# Aromatic and charged contacts between a minibinder and a YHS domain protein

A surface that mixes aromatic rings with charged side chains asks a binder to bury nonpolar area without stranding polar groups. A YHS domain-containing protein from Stappiaceae posed this problem for an 86-residue, two-helix minibinder. All structures and binding outcomes here were computed, not measured.

Target sequence: MNIGRKFAVAAAFAIALMGQASADEVLYGKTLVNTLYSDEGVAIRGYDPVAYFTEGKPVKGSKEHHFDYKGATWVFASAHNRDLFAAHPEKYEPAYGGYCAFGAGNGYLVKTEPEAFTIVDGKLYLNYNVDVSKKFNADLHGRIALAEKNWPELKAKVSH

Starting binder: QKEEELKELIKEIEDIIPVFFKMIEALNKLEAVLRKEEKKSDEEDKEEFKKTIEEIEKAQEILFSYILELFDLKEELIKELEEAEQ

In the starting model, binder F21 on helix 1 and F64, L68 and F71 on helix 2 gathered around target F102. Binder D72 and E75 formed salt bridges with target K135. A script chose each candidate's edits and applied them to the best design so far.

## I24L, E25Q and D72Q

Binder I24 rested on target V110, E25 grazed a region including target Y108, and D72 paired with target K135. With I24L, E25Q and D72Q, the binder was predicted to rank below the starting design, which was retained. L24 still met V110, while Q25 hydrogen-bonded to the target's L109 backbone. Q72 held K135 by a hydrogen bond alone, and the lost charge pairing may have contributed.

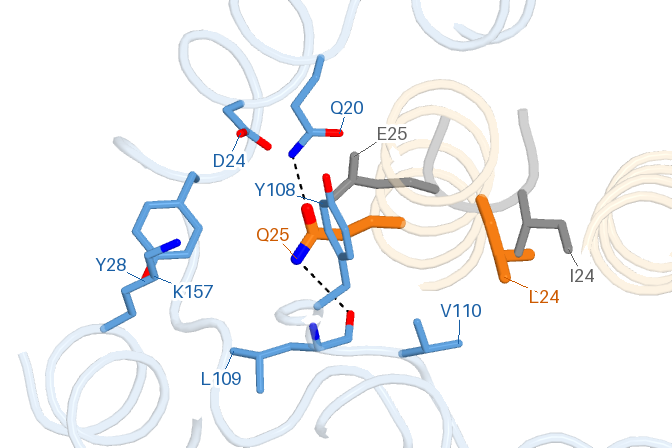
E25Q and I24L near target Y108, L109 and V110, with old side chains gray, new ones orange and target residues blue. Here and below, any dashes link polar atoms that lie close in one sampled model; the text goes by what most predictions agree on, which may be fewer bonds.

## E14Q, K22N and F71D

Binder E14 had no steady partner, K22 lay against target Y108, and F71 touched target F102 and K135. Once E14Q, K22N and F71D were made, the binder was expected to grip more tightly, and it became the best design so far. Q14 stayed free and N22 only brushed Y108, but D71 formed salt bridges with target K135 and R143. A carboxylate plausibly suited these cations better than a ring did. Binder F21 also gained contact with target G103 and V110.

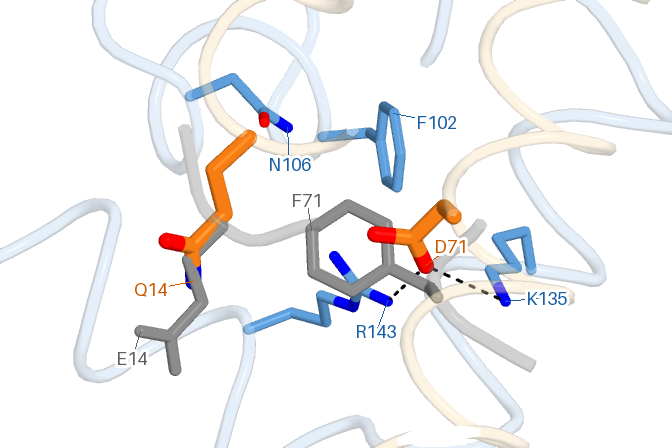
F71D and E14Q, with target F102, N106, K135 and R143.

## I17M, T52K and E55A

Binder I17 skimmed target N106, T52 had no steady contact, and E55 engaged target N2 and R5. Together, I17M, T52K and E55A shifted predicted binding unfavorably and were dropped. M17 still skimmed N106, and neither K52 nor A55 found a partner. Removing the salt bridge to R5 may have mattered, as may the nonpolar contacts that helix 1 lost when the pose moved.

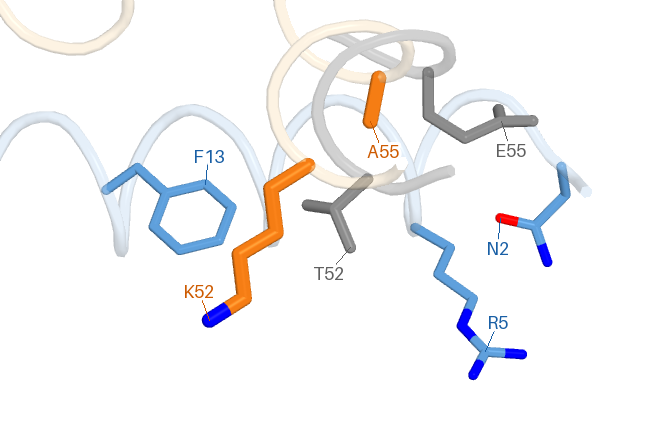
E55A and T52K, with target N2, R5 and F13.

## F21L, E31D and L68R

Binder F21 nestled among target F102, G103, N106, Y108 and V110. E31 touched target Y37 and paired with K111, while L68 met target F102, D131, V132 and K135. The computed reading of F21L, E31D and L68R was a large loss of affinity, and the candidate was discarded. It could not be placed reliably, so its contacts were unknown. Shrinking one buried side chain while charging another could have undermined the nonpolar center.

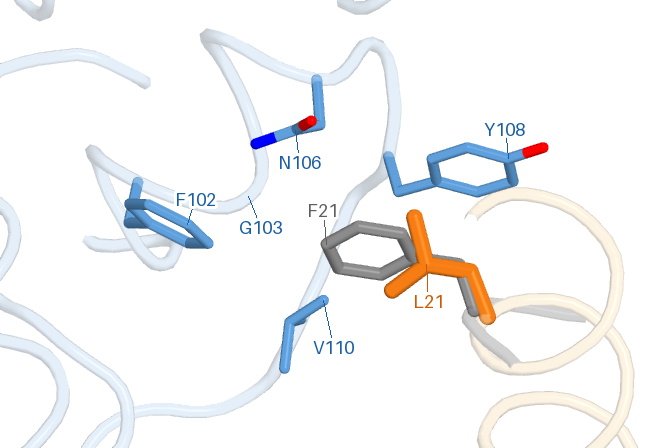
F21L laid onto the earlier design's pose, with target F102, G103, N106, Y108 and V110.

## F21W, L27G and E61Q

Binder F21 occupied its site between target F102 and Y108, L27 touched target A12, and the backbone of E61 hydrogen-bonded to target Y128. When F21W, L27G and E61Q were introduced, predicted binding weakened, and the edits were left behind. W21 kept its neighbors except V110, Q61 kept the backbone bond, and G27 lost A12. The larger ring may have fitted less well, or glycine may have loosened the helix.

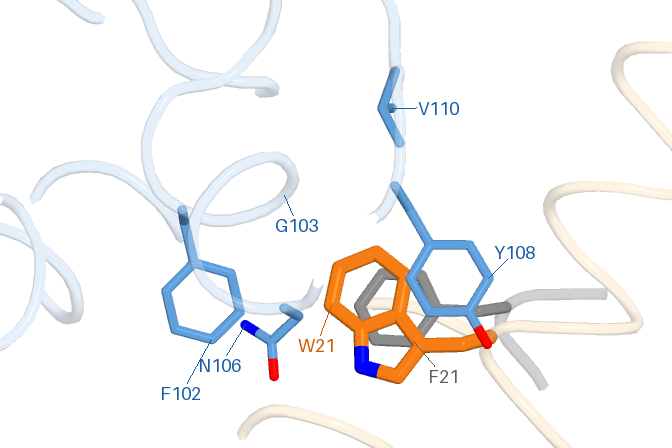
F21W among target F102, G103, N106, Y108 and V110.

## F21L, N22G and F64E

Binder F21 lay between target F102 and Y108, N22 brushed Y108, and F64 contacted target F102, Y128 and V132. The prediction classed F21L, N22G and F64E as strongly affinity-reducing, so none was kept. The binder adopted a different pose, with L21 touching only Y108, G22 grazing target M18 and V26, and E64 hydrogen-bonding to target Y37 and the K111 backbone. These polar bonds apparently could not replace the original aromatic packing.

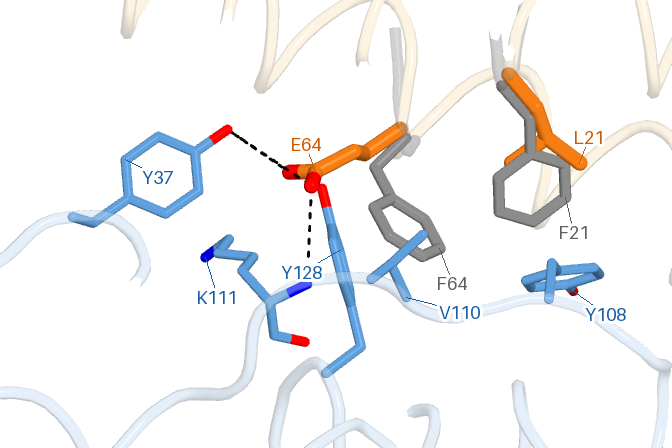
F64E and F21L, with the old binder laid onto the new pose, near target Y37, Y108, K111 and Y128.

## E25M, E31W and I67L

Binder E25 lightly touched target Q20, Y28 and Y108, E31 engaged target Y37 and K111, and I67 leaned on target F102. With E25M, E31W and I67L, the binder was predicted to rank alongside the best design so far, which stayed in place. M25 spread over target Y108, L109 and V110, W31 lay against K111, and L67 retained F102. Added packing may have offset the lost salt bridge to K111.

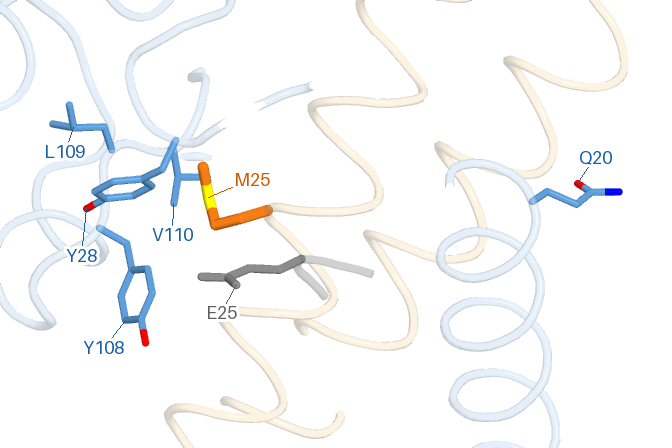
E25M near target Y108, L109 and V110.

## F21V, F64Q and E75D

Binder F21 and F64 both touched target F102, and E75 paired with target K135 and R143. Once F21V, F64Q and E75D were made, the modelled grip was far looser, and the candidate was set aside. V21 reached only target Y108, Q64 met Y108 and Y128, and the shorter D75 kept only R143. Neither replacement for phenylalanine touched F102, which suggested a poorly filled nonpolar center.

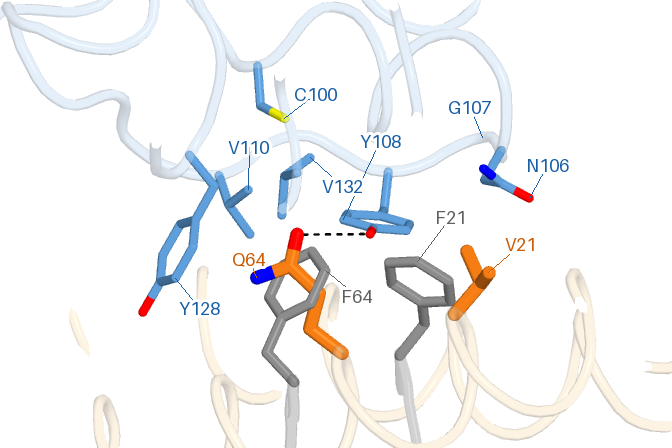
F64Q and F21V, with target Y108, V110, Y128 and V132.

## I17M, F64M and K79A

Binder I17 skimmed target N106, F64 contacted target F102, Y128 and V132, and K79 had no steady partner. I17M, F64M and K79A left predicted binding about where it was and were not adopted. M17 and A79 made no lasting contact, while M64 kept Y128 and V132. A flexible nonpolar chain evidently could stand in for the ring at this position.

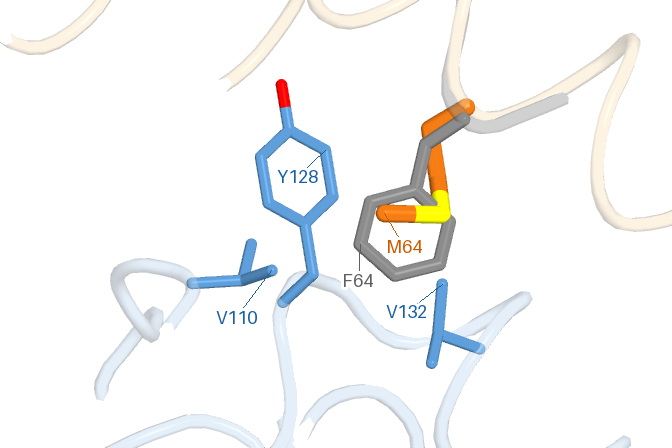
F64M, with the old binder laid onto the new pose, near target V110, Y128 and V132.

## F21P, E31M and E55K

Binder F21 sat between target F102 and Y108, while E31 and E55 paired with target K111 and R5, respectively. The computed verdict on F21P, E31M and E55K was a large drop in affinity, and they went no further. P21 touched only Y108, and M31 and K55 had no steady partners. Proline removed the ring and probably strained helix 1, though the lost salt bridges could have shared the blame.

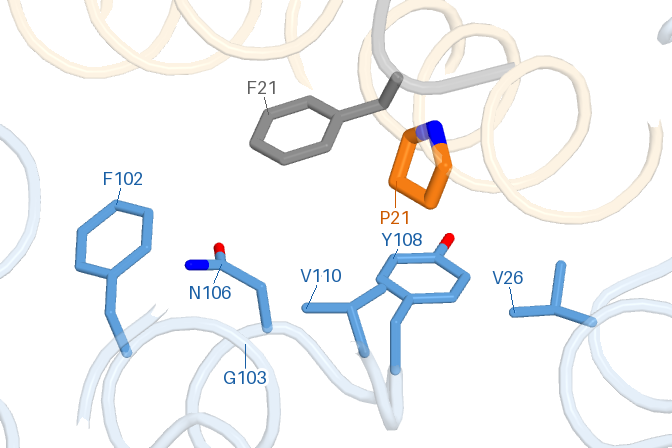
F21P, with target F102, G103, N106, Y108 and V110.

## E25S, E61L and E75D

Binder E25 grazed target Q20, Y28 and Y108, the backbone of E61 bonded to target Y128, and E75 bridged target K135 and R143. When E25S, E61L and E75D were introduced, predicted binding weakened greatly, and the candidate was rejected. S25 lost contact, L61 merely skimmed target Y128 and N129, and D75 held only K135. Aspartate again seemed too short to span both cations, and leucine may have disturbed the approach to Y128.

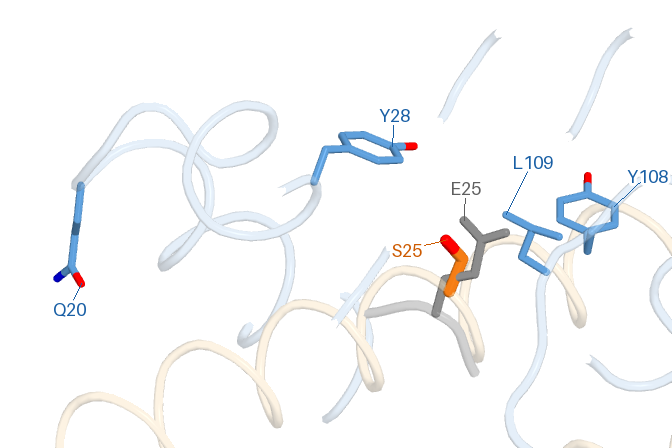
E25S near target Q20, Y28, Y108 and L109.

## F21V, K58E and E75A

Binder F21 lay between target F102 and Y108, K58 just reached target R5, and E75 paired with target K135 and R143. F21V, K58E and E75A were classed as affinity-reducing in the prediction and were not retained. V21 again touched only Y108, while E58 and A75 had no steady contacts. Giving up both ring packing and charge pairing was the likely cost.

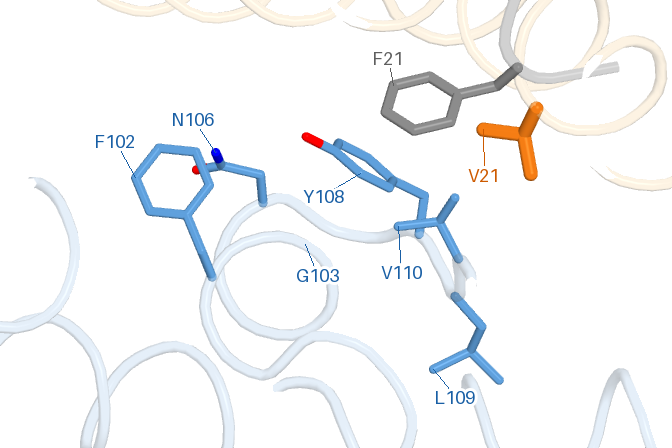
F21V, with target F102, N106, Y108 and V110.

## E57V, E61N and F64M

Binder E57 hydrogen-bonded to target Y37, the backbone of E61 bonded to target Y128, and F64 touched target F102, Y128 and V132. With E57V, E61N and F64M, the binder was predicted to rank above the best design so far and replaced it. V57 brushed target K111 and Y128, and M64 held Y128 and V132. N61 kept the backbone bond and added a side-chain hydrogen bond to Y128. That bond may have helped, although no candidate isolated it.

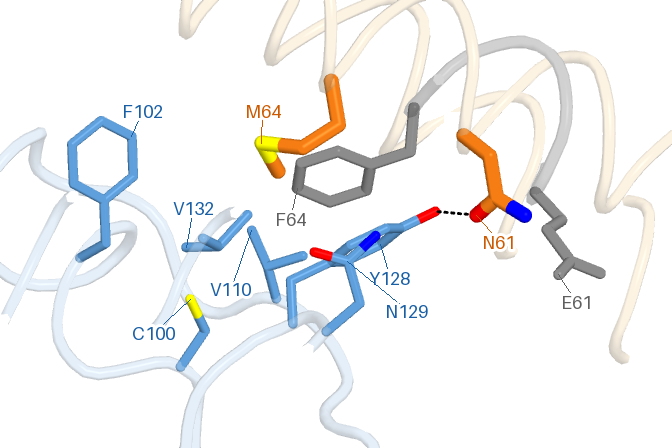
F64M and E61N, with target F102, Y128, N129 and V132.

## D45K, D71W and D72W

Binder D45 had no steady partner, D71 paired with target K135 and R143, and D72 paired with K135. Once D45K, D71W and D72W were made, the binder was expected to hold the target far more loosely, and the edits were abandoned. K45 stayed free, W71 lay against target F102, N106, K135 and R143, and W72 scarcely reached K135. Bulk apparently substituted poorly for charge, and it may have displaced binder F21, which lost target F102 and G103.

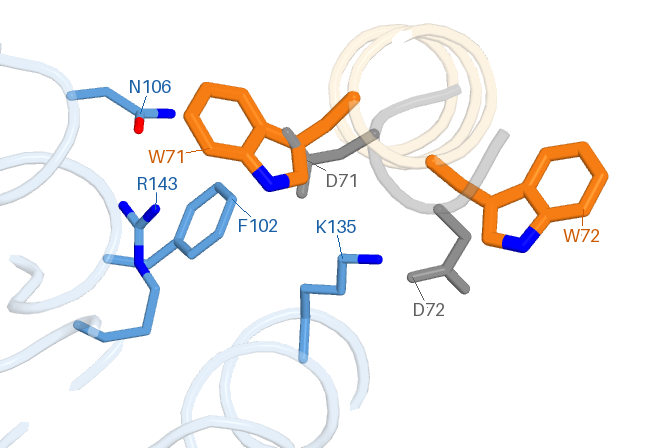
D71W and D72W, with target F102, N106, K135 and R143.

## A26W, K39Y and N61L

Binder A26 grazed target I15, K39 paired with target D39, and N61 hydrogen-bonded to target Y128. A26W, K39Y and N61L shifted computed binding sharply for the worse and were discarded. W26 gained packing against target I15, A16 and G19, but Y39 found no partner and L61 only skimmed target Y128 and N129. Leucine at 61 had again accompanied the loss of hydrogen bonding to Y128, making it a plausible culprit.

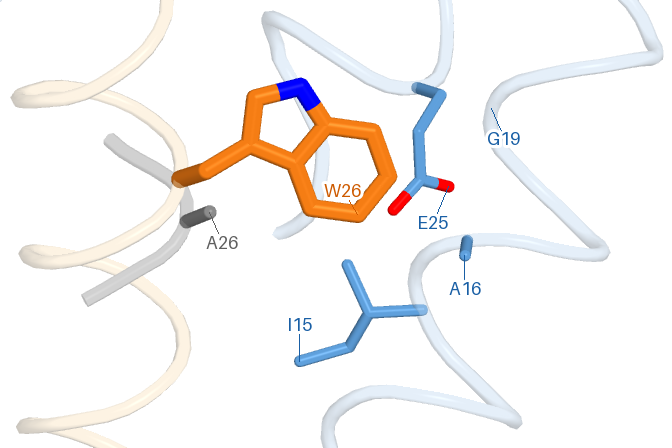
A26W near target I15, A16 and G19.

## E25L, D45P and N61A

Binder E25 now touched target V26 and paired with target K30, D45 was free, and N61 bonded to target Y128. The computed reading of E25L, D45P and N61A was no real difference, so the best design so far stood. L25 rested on target Y108, P45 made no steady contact, and A61 preserved the backbone bond to Y128. The side-chain bond from N61 therefore seemed dispensable, at least in this combination.

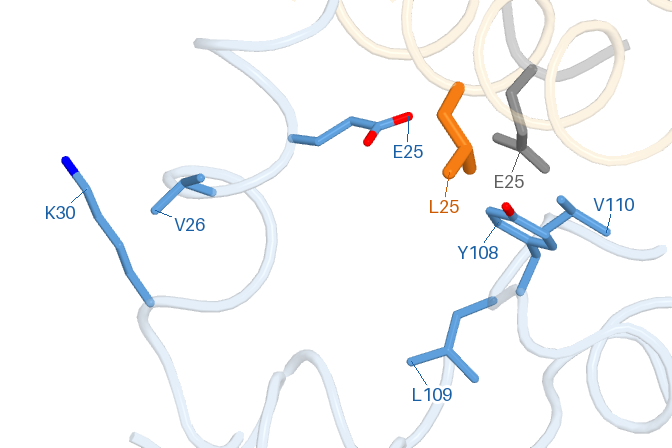
E25L, with target V26, K30 and Y108.

## E25Q, L30R and D45E

Binder E25 engaged target V26 and K30, L30 lightly touched target A8 and A12, and D45 had no partner. When E25Q, L30R and D45E were introduced, predicted binding was essentially unchanged, and they were not carried forward. Q25 touched target T31 and hydrogen-bonded to the L109 backbone, R30 grazed target G19, and E45 remained free. Position 25 seemed able to trade one modest contact for another.

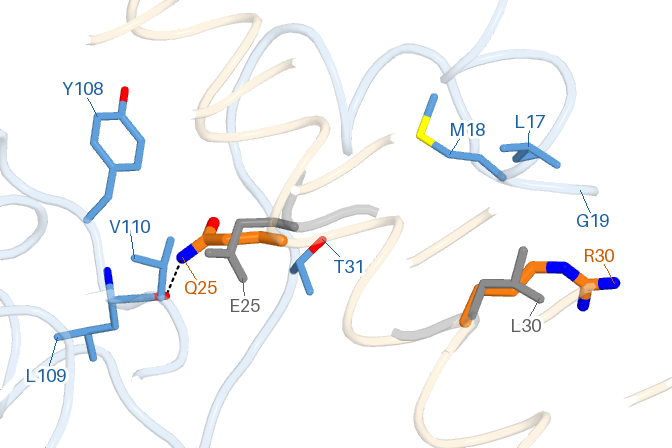
E25Q and L30R, with the old binder laid onto the new pose, near target G19, T31 and L109.

## The resulting design

The best design overall carried E14Q, K22N, F71D, E57V, E61N and F64M. It was predicted to bind far better than the start, with a confidently modelled interface.

Final binder: QKEEELKELIKEIQDIIPVFFNMIEALNKLEAVLRKEEKKSDEEDKEEFKKTIEEIVKAQNILMSYILELDDLKEELIKELEEAEQ

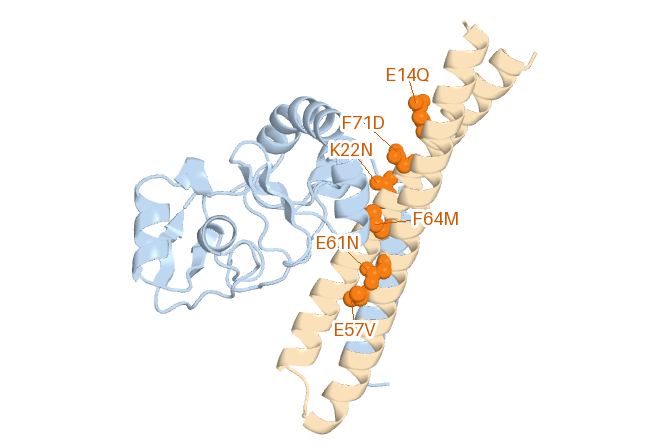
The final complex, with the target pale blue, the binder pale orange and side chains that differ from the start as orange spheres.

## What this target asked of a binder

Because edits came in groups, each preference remained an inference. The predictions favored phenylalanine at binder position 21, among target F102, G103, N106, Y108 and V110, since every candidate that replaced it fared worse. They also favored nonpolar side chains at binder positions 64, 67 and 68 over target F102, Y128 and V132. Methionine or phenylalanine served at 64, whereas polar residues there appeared only in poor candidates.

Beside this center, the predictions favored carboxylates at binder positions 71, 72 and 75 facing target K135 and R143, with the reach of glutamate at 75. At position 61 they favored a backbone hydrogen bond to target Y128, which asparagine and alanine both allowed. Binder positions 25 and 45 accepted varied chemistry. The substitutions to avoid, on these predictions, were any replacement of F21, leucine at 61, and bulky or neutral residues in place of the acidic cluster.